The target is RNA-binding protein KhpA from an Actinomycetota bacterium.

Target sequence: MSDEHATEMVARFARAMVEHPEEVSAVLGEDRGEPCVDLFVAEADRGQVIGRGGRGAHALRILLRAATGPRSAGGLGLRIVD

Starting nanobody, numbered sequentially along the chain: QVQLQESGGGLVQAGGSLRLSCAASGRTFSLKAMGWFRQAPGKEREFVATIILRNGITYYTDSVKGRFTISRDNAKNTVYLQMNSLKPDDTAVYYCAAARKPTGSIFSEEGYDYWGQGTQVTVSS

The two are predicted to dock like this:
């Protein structure tokens, strides 16, 4: 799965987790030269996405790993933008 | 109520450099992102670069990556666009834009609440 498809997939999953799905978007960004998914959500929904003990954010990272696979060079990270 | 004022535009030879500035005034504490768009004659205004003010994350359109750098000076509520290796295709009016809520449409005009008047950049061959 391409990085662009994985980015959109994360956005779709995040929309299912939140009270303001219309404020969810995800873009392909860079962190120190490495590609990553930057996820935007409503401020009120950040807690739902991160979840207790980071479980929500962890689930989104697992989703990215499944979509891009462990064989992908560099791996695709996740940032929840604030 | 935010006002944006661009400066630093002008005429430059291809391969040259310019630095644009955008000073924000008013209720600037409410801003979450600031960025630049440009509009060439006869074309739609297009995204160039944006910086997220809280953490400094930056985004660029592909055609300017490696040549343009967006940065900020939070002490002065000012963002800059350093434009290096300029090409004739970079000729446009450059607009500063600012958003209170950058979620959604950060790469499109709809994602921004406030706009400057524009500053002309002309790159001659």
């Amino acid at each position: 799965m391409s990085d662009e498809h994985a980015t959109e997939m994360v956005a779709r999953f995040a929309r299912a987790m939140v009270e303001h799905p219309e404020e969810v978007s995800a873009v392909l960004g860079e962190d120190r030269g490495e590609p990553c998914v930057d996820l935007f959500v409503a401020e009120a929904d950040r807690g739902q996405v991160i979840g207790r003990g980071g479980r929500g954010a962890h689930a989104l990272r697992i989703l990215l790993r499944a979509a891009t696979g462990p064989r992908s060079a560099g791996g695709l990270g996740l940032r929840i933008v604030d | 109520q935010v006002q944006l004022q661009e400066s630093g535009g002008g005429l430059v030879q291809a391969g040259g450099s310019l630095r644009l500035s955008c000073a924000a005034s008013g209720r600037t504490f409410s801003l979450k992102a600031m960025g630049w768009f440009r509009q060439a004659p006869g074309k739609e205004r297009e995204f160039v670069a944006t910086i997220i003010l809280r953490n400094g994350i930056t985004y660029y359109t592909d055609s300017v990556k490696g040549r343009f750098t967006i940065s900020r000076d939070n002490a002065k509520n000012t963002v800059y666009l350093q434009m290096n290796s300029l090409k004739p295709d970079d000729t446009a009016v450059y607009y500063c834009a600012a958003a209170r809520k950058p979620t959604g449409s950060i790469f499109s005009e709809e994602g921004y609440d406030y706009w400057g008047q524009g500053t002309q950049v002309t790159v001659s061959s």

All structures and binding outcomes here are computed predictions, and none comes from an experiment.

## Round 1

The nanobody takes three substitutions, tyrosine 59 to leucine, threonine 103 to valine and glycine 104 to isoleucine, and ranks far worse than the starting design. No reliable binding pose emerges. Originally, Tyr59 in CDR2 lies against the target's Val27 and Asp38 and hydrogen-bonds to the latter. In CDR3, Thr103 grazes target Ser25 and Phe40, while the Gly104 backbone hydrogen-bonds to Ser25. Any of the three could be responsible, and the starting design remains the parent sequence.

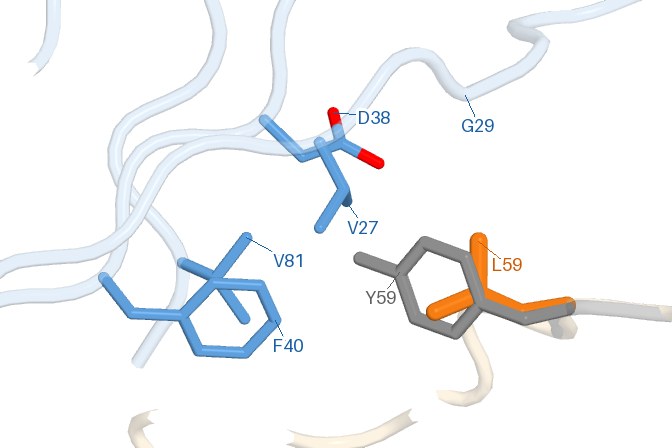
Tyrosine 59 to leucine, overlaid on the parent pose near target Val27 and Asp38, with the old side chain gray, the new one orange and target residues blue. Each close-up shows one of several predicted models, with close polar atoms joined by dashes; some don't hold up in repeat predictions, and the text doesn't count them.

## Round 2

With arginine 54 to histidine, tyrosine 59 to methionine and glycine 104 to glutamine, predicted affinity is much lower. The complex is too uncertain to show new contacts. Histidine, shorter and mostly neutral, is a poor substitute for CDR2's Arg54 in its salt bridge with target Asp82, and methionine lacks the Tyr59 hydroxyl.

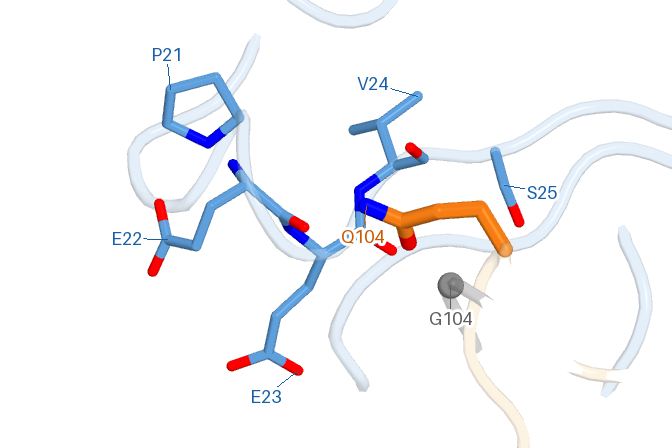
Glycine 104 to glutamine, overlaid on the parent pose near target Glu23 and Ser25.

## Round 3

Tyrosine 59 to leucine, on its own, gives a large predicted loss. Again the nanobody finds no dependable pose. Leucine is hydrophobic enough for target Val27 but cannot hydrogen-bond to Asp38, so the tyrosine's hydroxyl, its ring or both probably matter. This substitution could by itself account for round 1.

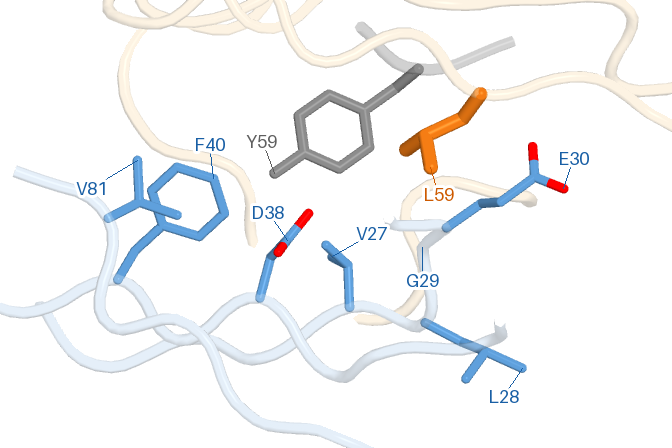
Tyrosine 59 to leucine, with target Val27, Asp38 and Phe40.

## Round 4

Combining arginine 54 to histidine, tyrosine 59 to aspartate and threonine 103 to methionine has a strongly negative predicted effect. No placement is credible. In the parent pose, Asp59 would bring a negative charge toward target Asp38, a plausible source of repulsion, while the Arg54 salt bridge would also be sacrificed.

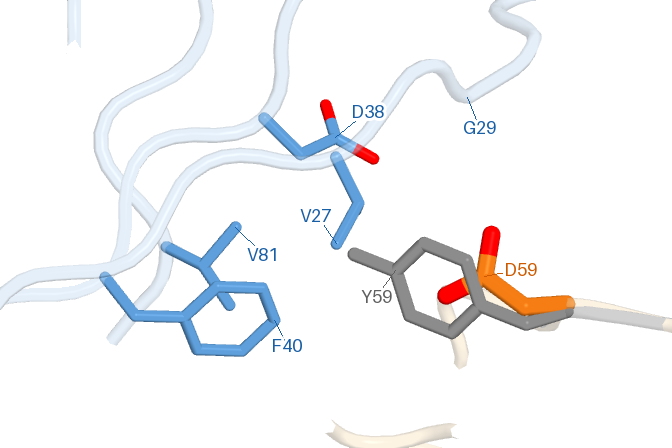
Tyrosine 59 to aspartate, overlaid on the parent pose near target Val27 and Asp38.

## Round 5

The variant with isoleucine 57 to tyrosine, proline 102 to leucine and glycine 104 to glutamate ranks better. In CDR2, Tyr57 keeps the isoleucine's contacts with target Arg79 and Val81, offering them a broad ring. In CDR3, Pro102 only brushed target Phe40, whereas Leu102 reaches Arg46, Val81 and Asp82. Glu104 rests against target Ser25 in place of the glycine's backbone hydrogen bond.

Elsewhere, the nanobody's Asn55 gains a hydrogen bond to the Asp82 backbone and Phe107 meets Phe40, although Tyr59 leaves Val27. Broader packing may explain the gain, but no single substitution can be credited. All three enter the parent sequence.

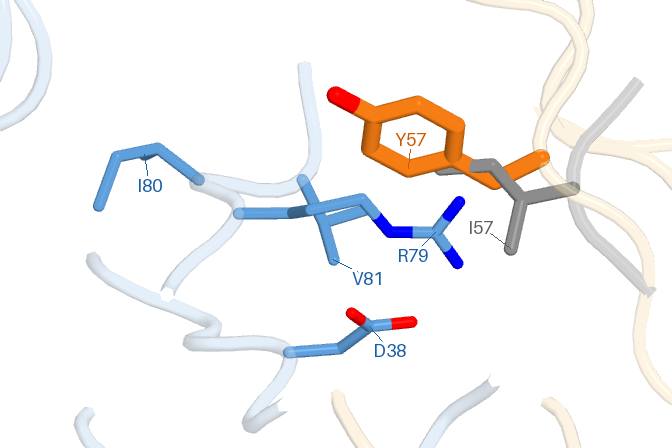
Isoleucine 57 to tyrosine, with target Arg79 and Val81.

## Round 6

After isoleucine 106 to threonine, the nanobody is expected to be a much weaker binder. Ile106 in CDR3 sits against target Phe40, and the variant has no well-defined pose. Threonine is smaller and more polar, so it probably covers that aromatic ring poorly.

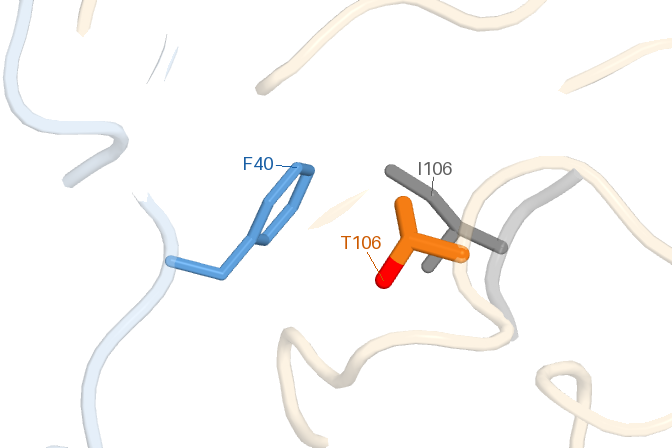
Isoleucine 106 to threonine, overlaid on the parent pose beside target Phe40.

## Round 7

Isoleucine 52 to leucine, arginine 54 to serine and tyrosine 57 to tryptophan together rank far worse. In the parent, these CDR2 residues hold the end of the target chain: Ile52 touches Val81, Arg54 touches Asp82, and Tyr57 covers Arg79 and Val81. Reshaping all three leaves no trustworthy pose, and their effects cannot be separated.

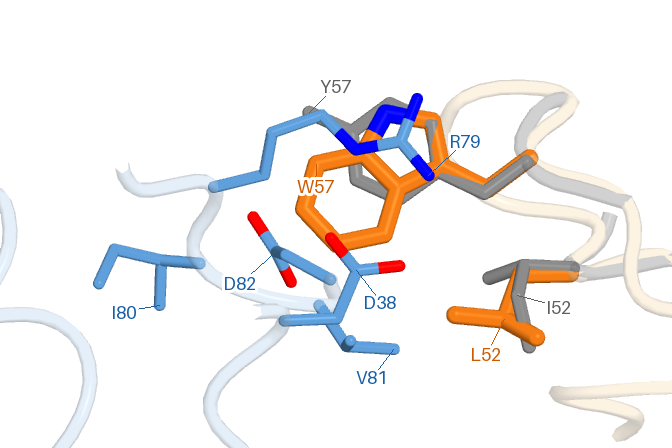
Tyrosine 57 to tryptophan and isoleucine 52 to leucine, overlaid on the parent pose near target Arg79 and Val81.

## Round 8

A large predicted loss follows arginine 54 to tyrosine, asparagine 55 to arginine and phenylalanine 107 to tyrosine. The parent's Asn55 hydrogen-bonds to the target backbone at Ile80 and Asp82, a close fit that a long arginine may not reproduce. Position 54 loses its charge beside Asp82, and the ring at 107, which contacts target Val27 and Phe40, gains a hydroxyl. With the pose unresolved, the cause stays open.

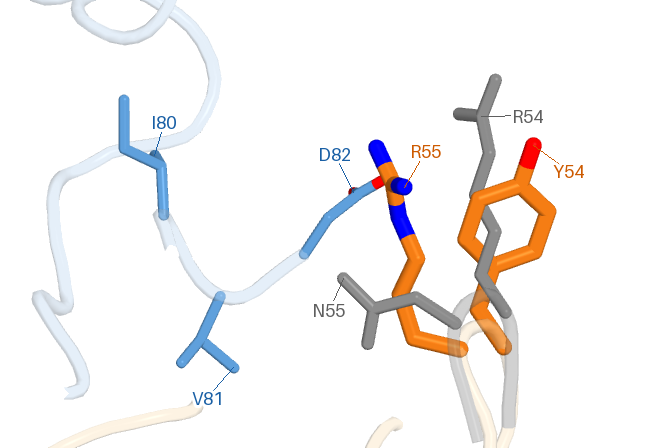
Asparagine 55 to arginine and arginine 54 to tyrosine, with target Ile80, Val81 and Asp82.

## Round 9

Predicted affinity is lower with arginine 54 to asparagine, leucine 102 to tyrosine and threonine 103 to valine. Asn54 hardly reaches target Asp82. Tyr102 contacts Phe40 and Asp82 and hydrogen-bonds to the Asp82 backbone, but gives up Arg46 and Val81. Val103 skims target Glu22 instead of Phe40.

The nanobody's Ile52 and Tyr59 pick up Phe40, while Phe107 loses it, Glu104 leaves Ser25, and Asn55 loses its hydrogen bond to Asp82. The new contacts apparently fail to compensate.

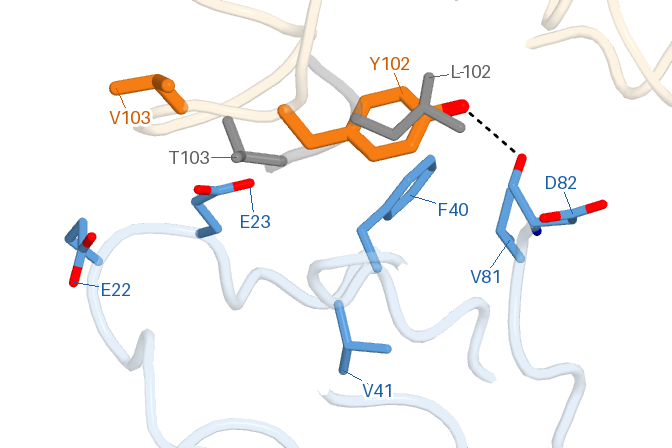
Leucine 102 to tyrosine and threonine 103 to valine near target Glu22, Phe40 and Asp82, with the parent overlaid on the new pose.

## Round 10

For isoleucine 106 to tyrosine, the predicted effect is strongly negative. No convincing pose remains. Since both a smaller and a larger residue fare badly here, target Phe40 seems to favor a nonpolar partner of about isoleucine's size.

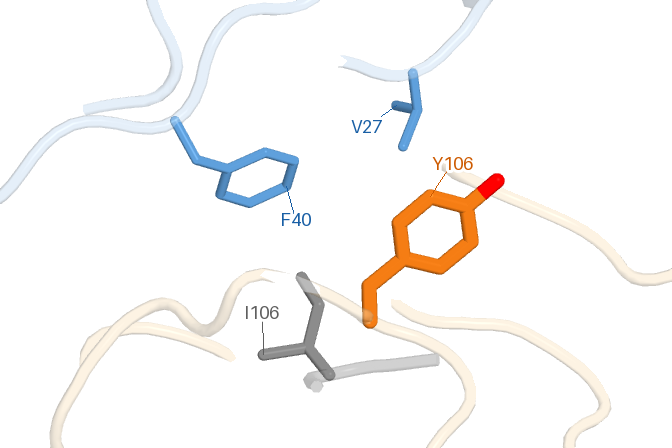
Isoleucine 106 to tyrosine, overlaid on the parent pose near target Val27 and Phe40.

## Round 11

Tyrosine 57 to isoleucine, threonine 103 to valine and glutamate 104 to glycine yield a design that ranks worse. Ile57 retains target Arg79 but loses Val81. Val103 and Gly104 now meet target Glu23, the glycine through a backbone hydrogen bond, replacing their contacts with Phe40 and Ser25. The nanobody's Tyr59 gains Phe40. The result fits a contribution from Tyr57 or Glu104, though Val103 confounds it.

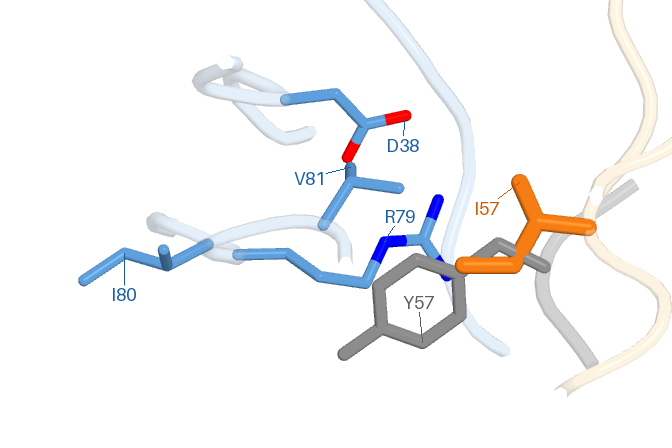
Tyrosine 57 to isoleucine, with target Arg79 and Val81.

## Round 12

With arginine 54 to serine, asparagine 55 to glycine and tyrosine 57 to proline, a far weaker binder is expected. Its position on the target is uncertain. The substitutions strip away side chains that engage the target from Arg79 to Asp82, and glycine and proline may also distort CDR2.

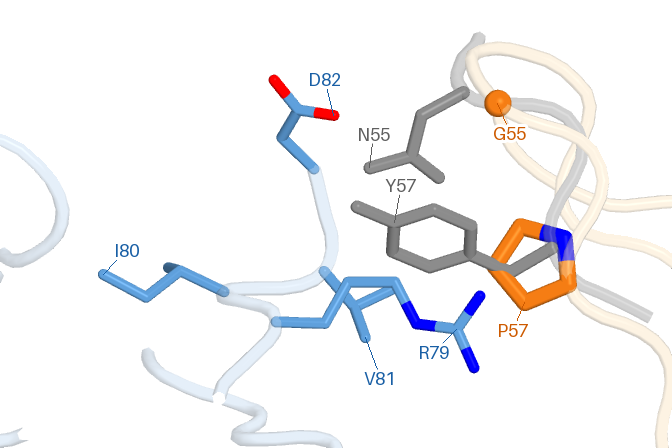
Tyrosine 57 to proline and asparagine 55 to glycine, with target Arg79 through Asp82.

## Round 13

Threonine 103 to serine brings a predicted gain. Both residues make only glancing contact with target Phe40, but neighboring Leu102 now settles against that ring. Removing a methyl group may give CDR3 room to adjust. Ser103 joins the parent sequence.

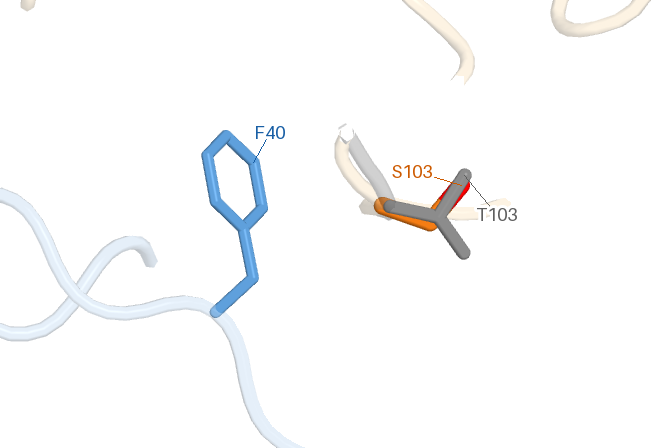
Threonine 103 to serine, beside target Phe40.

## Round 14

Predicted affinity is higher after alanine 33 to leucine, serine 103 to threonine and phenylalanine 107 to tyrosine. The pose shifts. Tyr107 exchanges the phenylalanine's contacts with target Val27 and Phe40 for a hydrogen bond to the Leu28 backbone. Thr103 lightly touches target Ser25, Val27 and Phe40. Position 33 in CDR1 has no lasting target contact before or after, so any effect is probably indirect.

The nanobody's Ile52 moves from Val81 to Phe40, Arg54 trades packing against Asp82 for a salt bridge with Glu43, and Tyr59 reaches Gly29. Asn55 loses its backbone hydrogen bond with Asp82. The gain belongs to the combination, which becomes the parent sequence.

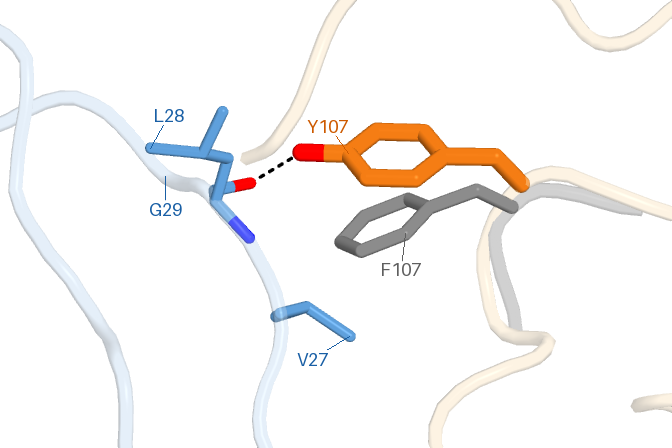
Phenylalanine 107 to tyrosine near target Val27, Leu28 and Gly29, with the parent overlaid on the new pose.

## Round 15

Asparagine 55 to leucine, tyrosine 57 to aspartate and threonine 103 to phenylalanine rank far worse. No pose is reliable. The parent's Asn55 and Thr103 have only marginal contacts, whereas Tyr57 covers target Arg79 and Val81. Losing that ring is a plausible cause, as is crowding by Phe103.

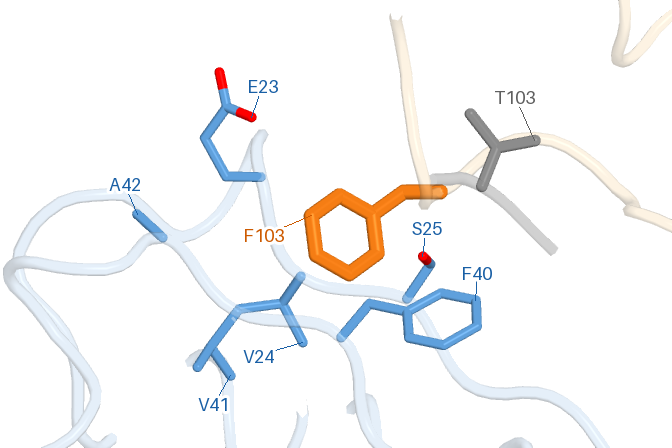
Threonine 103 to phenylalanine, overlaid on the parent pose near target Ser25 and Phe40.

## Round 16

Leucine 102 to tryptophan produces a large predicted loss. Both residues contact target Phe40 and hydrogen-bond to Ser25 through their backbone, so the contacts do not explain the drop. The parent sequence keeps Leu102.

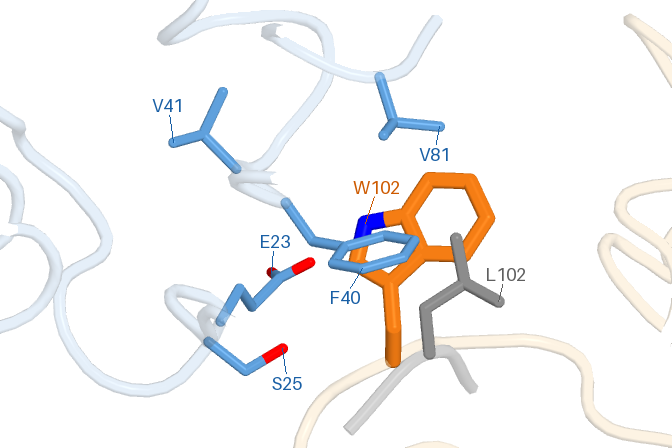
Leucine 102 to tryptophan, with target Ser25 and Phe40.

## What the predictions favor

The best design comes from round 14. It carries Leu33, Tyr57, Leu102, Glu104 and Tyr107, has a confidently modelled interface, and ranks far better than the start.

Final sequence: QVQLQESGGGLVQAGGSLRLSCAASGRTFSLKLMGWFRQAPGKEREFVATIILRNGYTYYTDSVKGRFTISRDNAKNTVYLQMNSLKPDDTAVYYCAAARKLTESIYSEEGYDYWGQGTQVTVSS

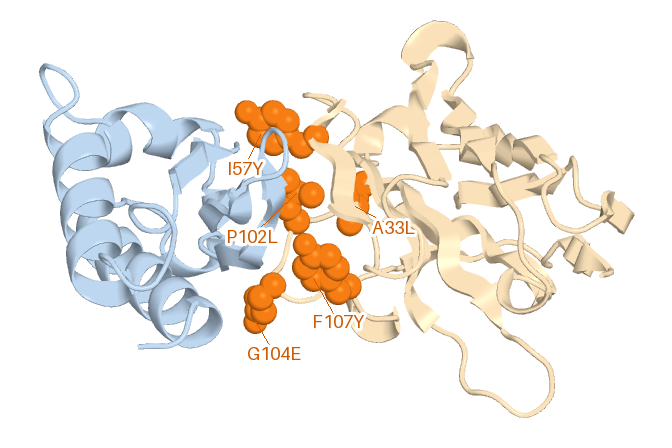
The final complex, with the target pale blue, the nanobody pale orange and side chains that differ from the start as orange spheres.

The predictions favor medium-sized aliphatic side chains around the target's Phe40, supplied by the nanobody's Ile52, Leu102 and Ile106, with Ile106 also covering Val27. Tyrosines suit the surrounding strands: Tyr57 lies over Arg79 and Val81, Tyr59 hydrogen-bonds to Asp38, and Tyr107 to the Leu28 backbone. Positive charges complement the acidic residues, with Arg54 pairing with target Glu43 and Asp82, and framework Lys65 with Glu30.

Single substitutions argue against leucine at nanobody position 59, threonine or tyrosine at 106, and tryptophan at 102. Combined substitutions suggest, less firmly, keeping Arg54 and Asn55 and limiting position 103 to serine or threonine.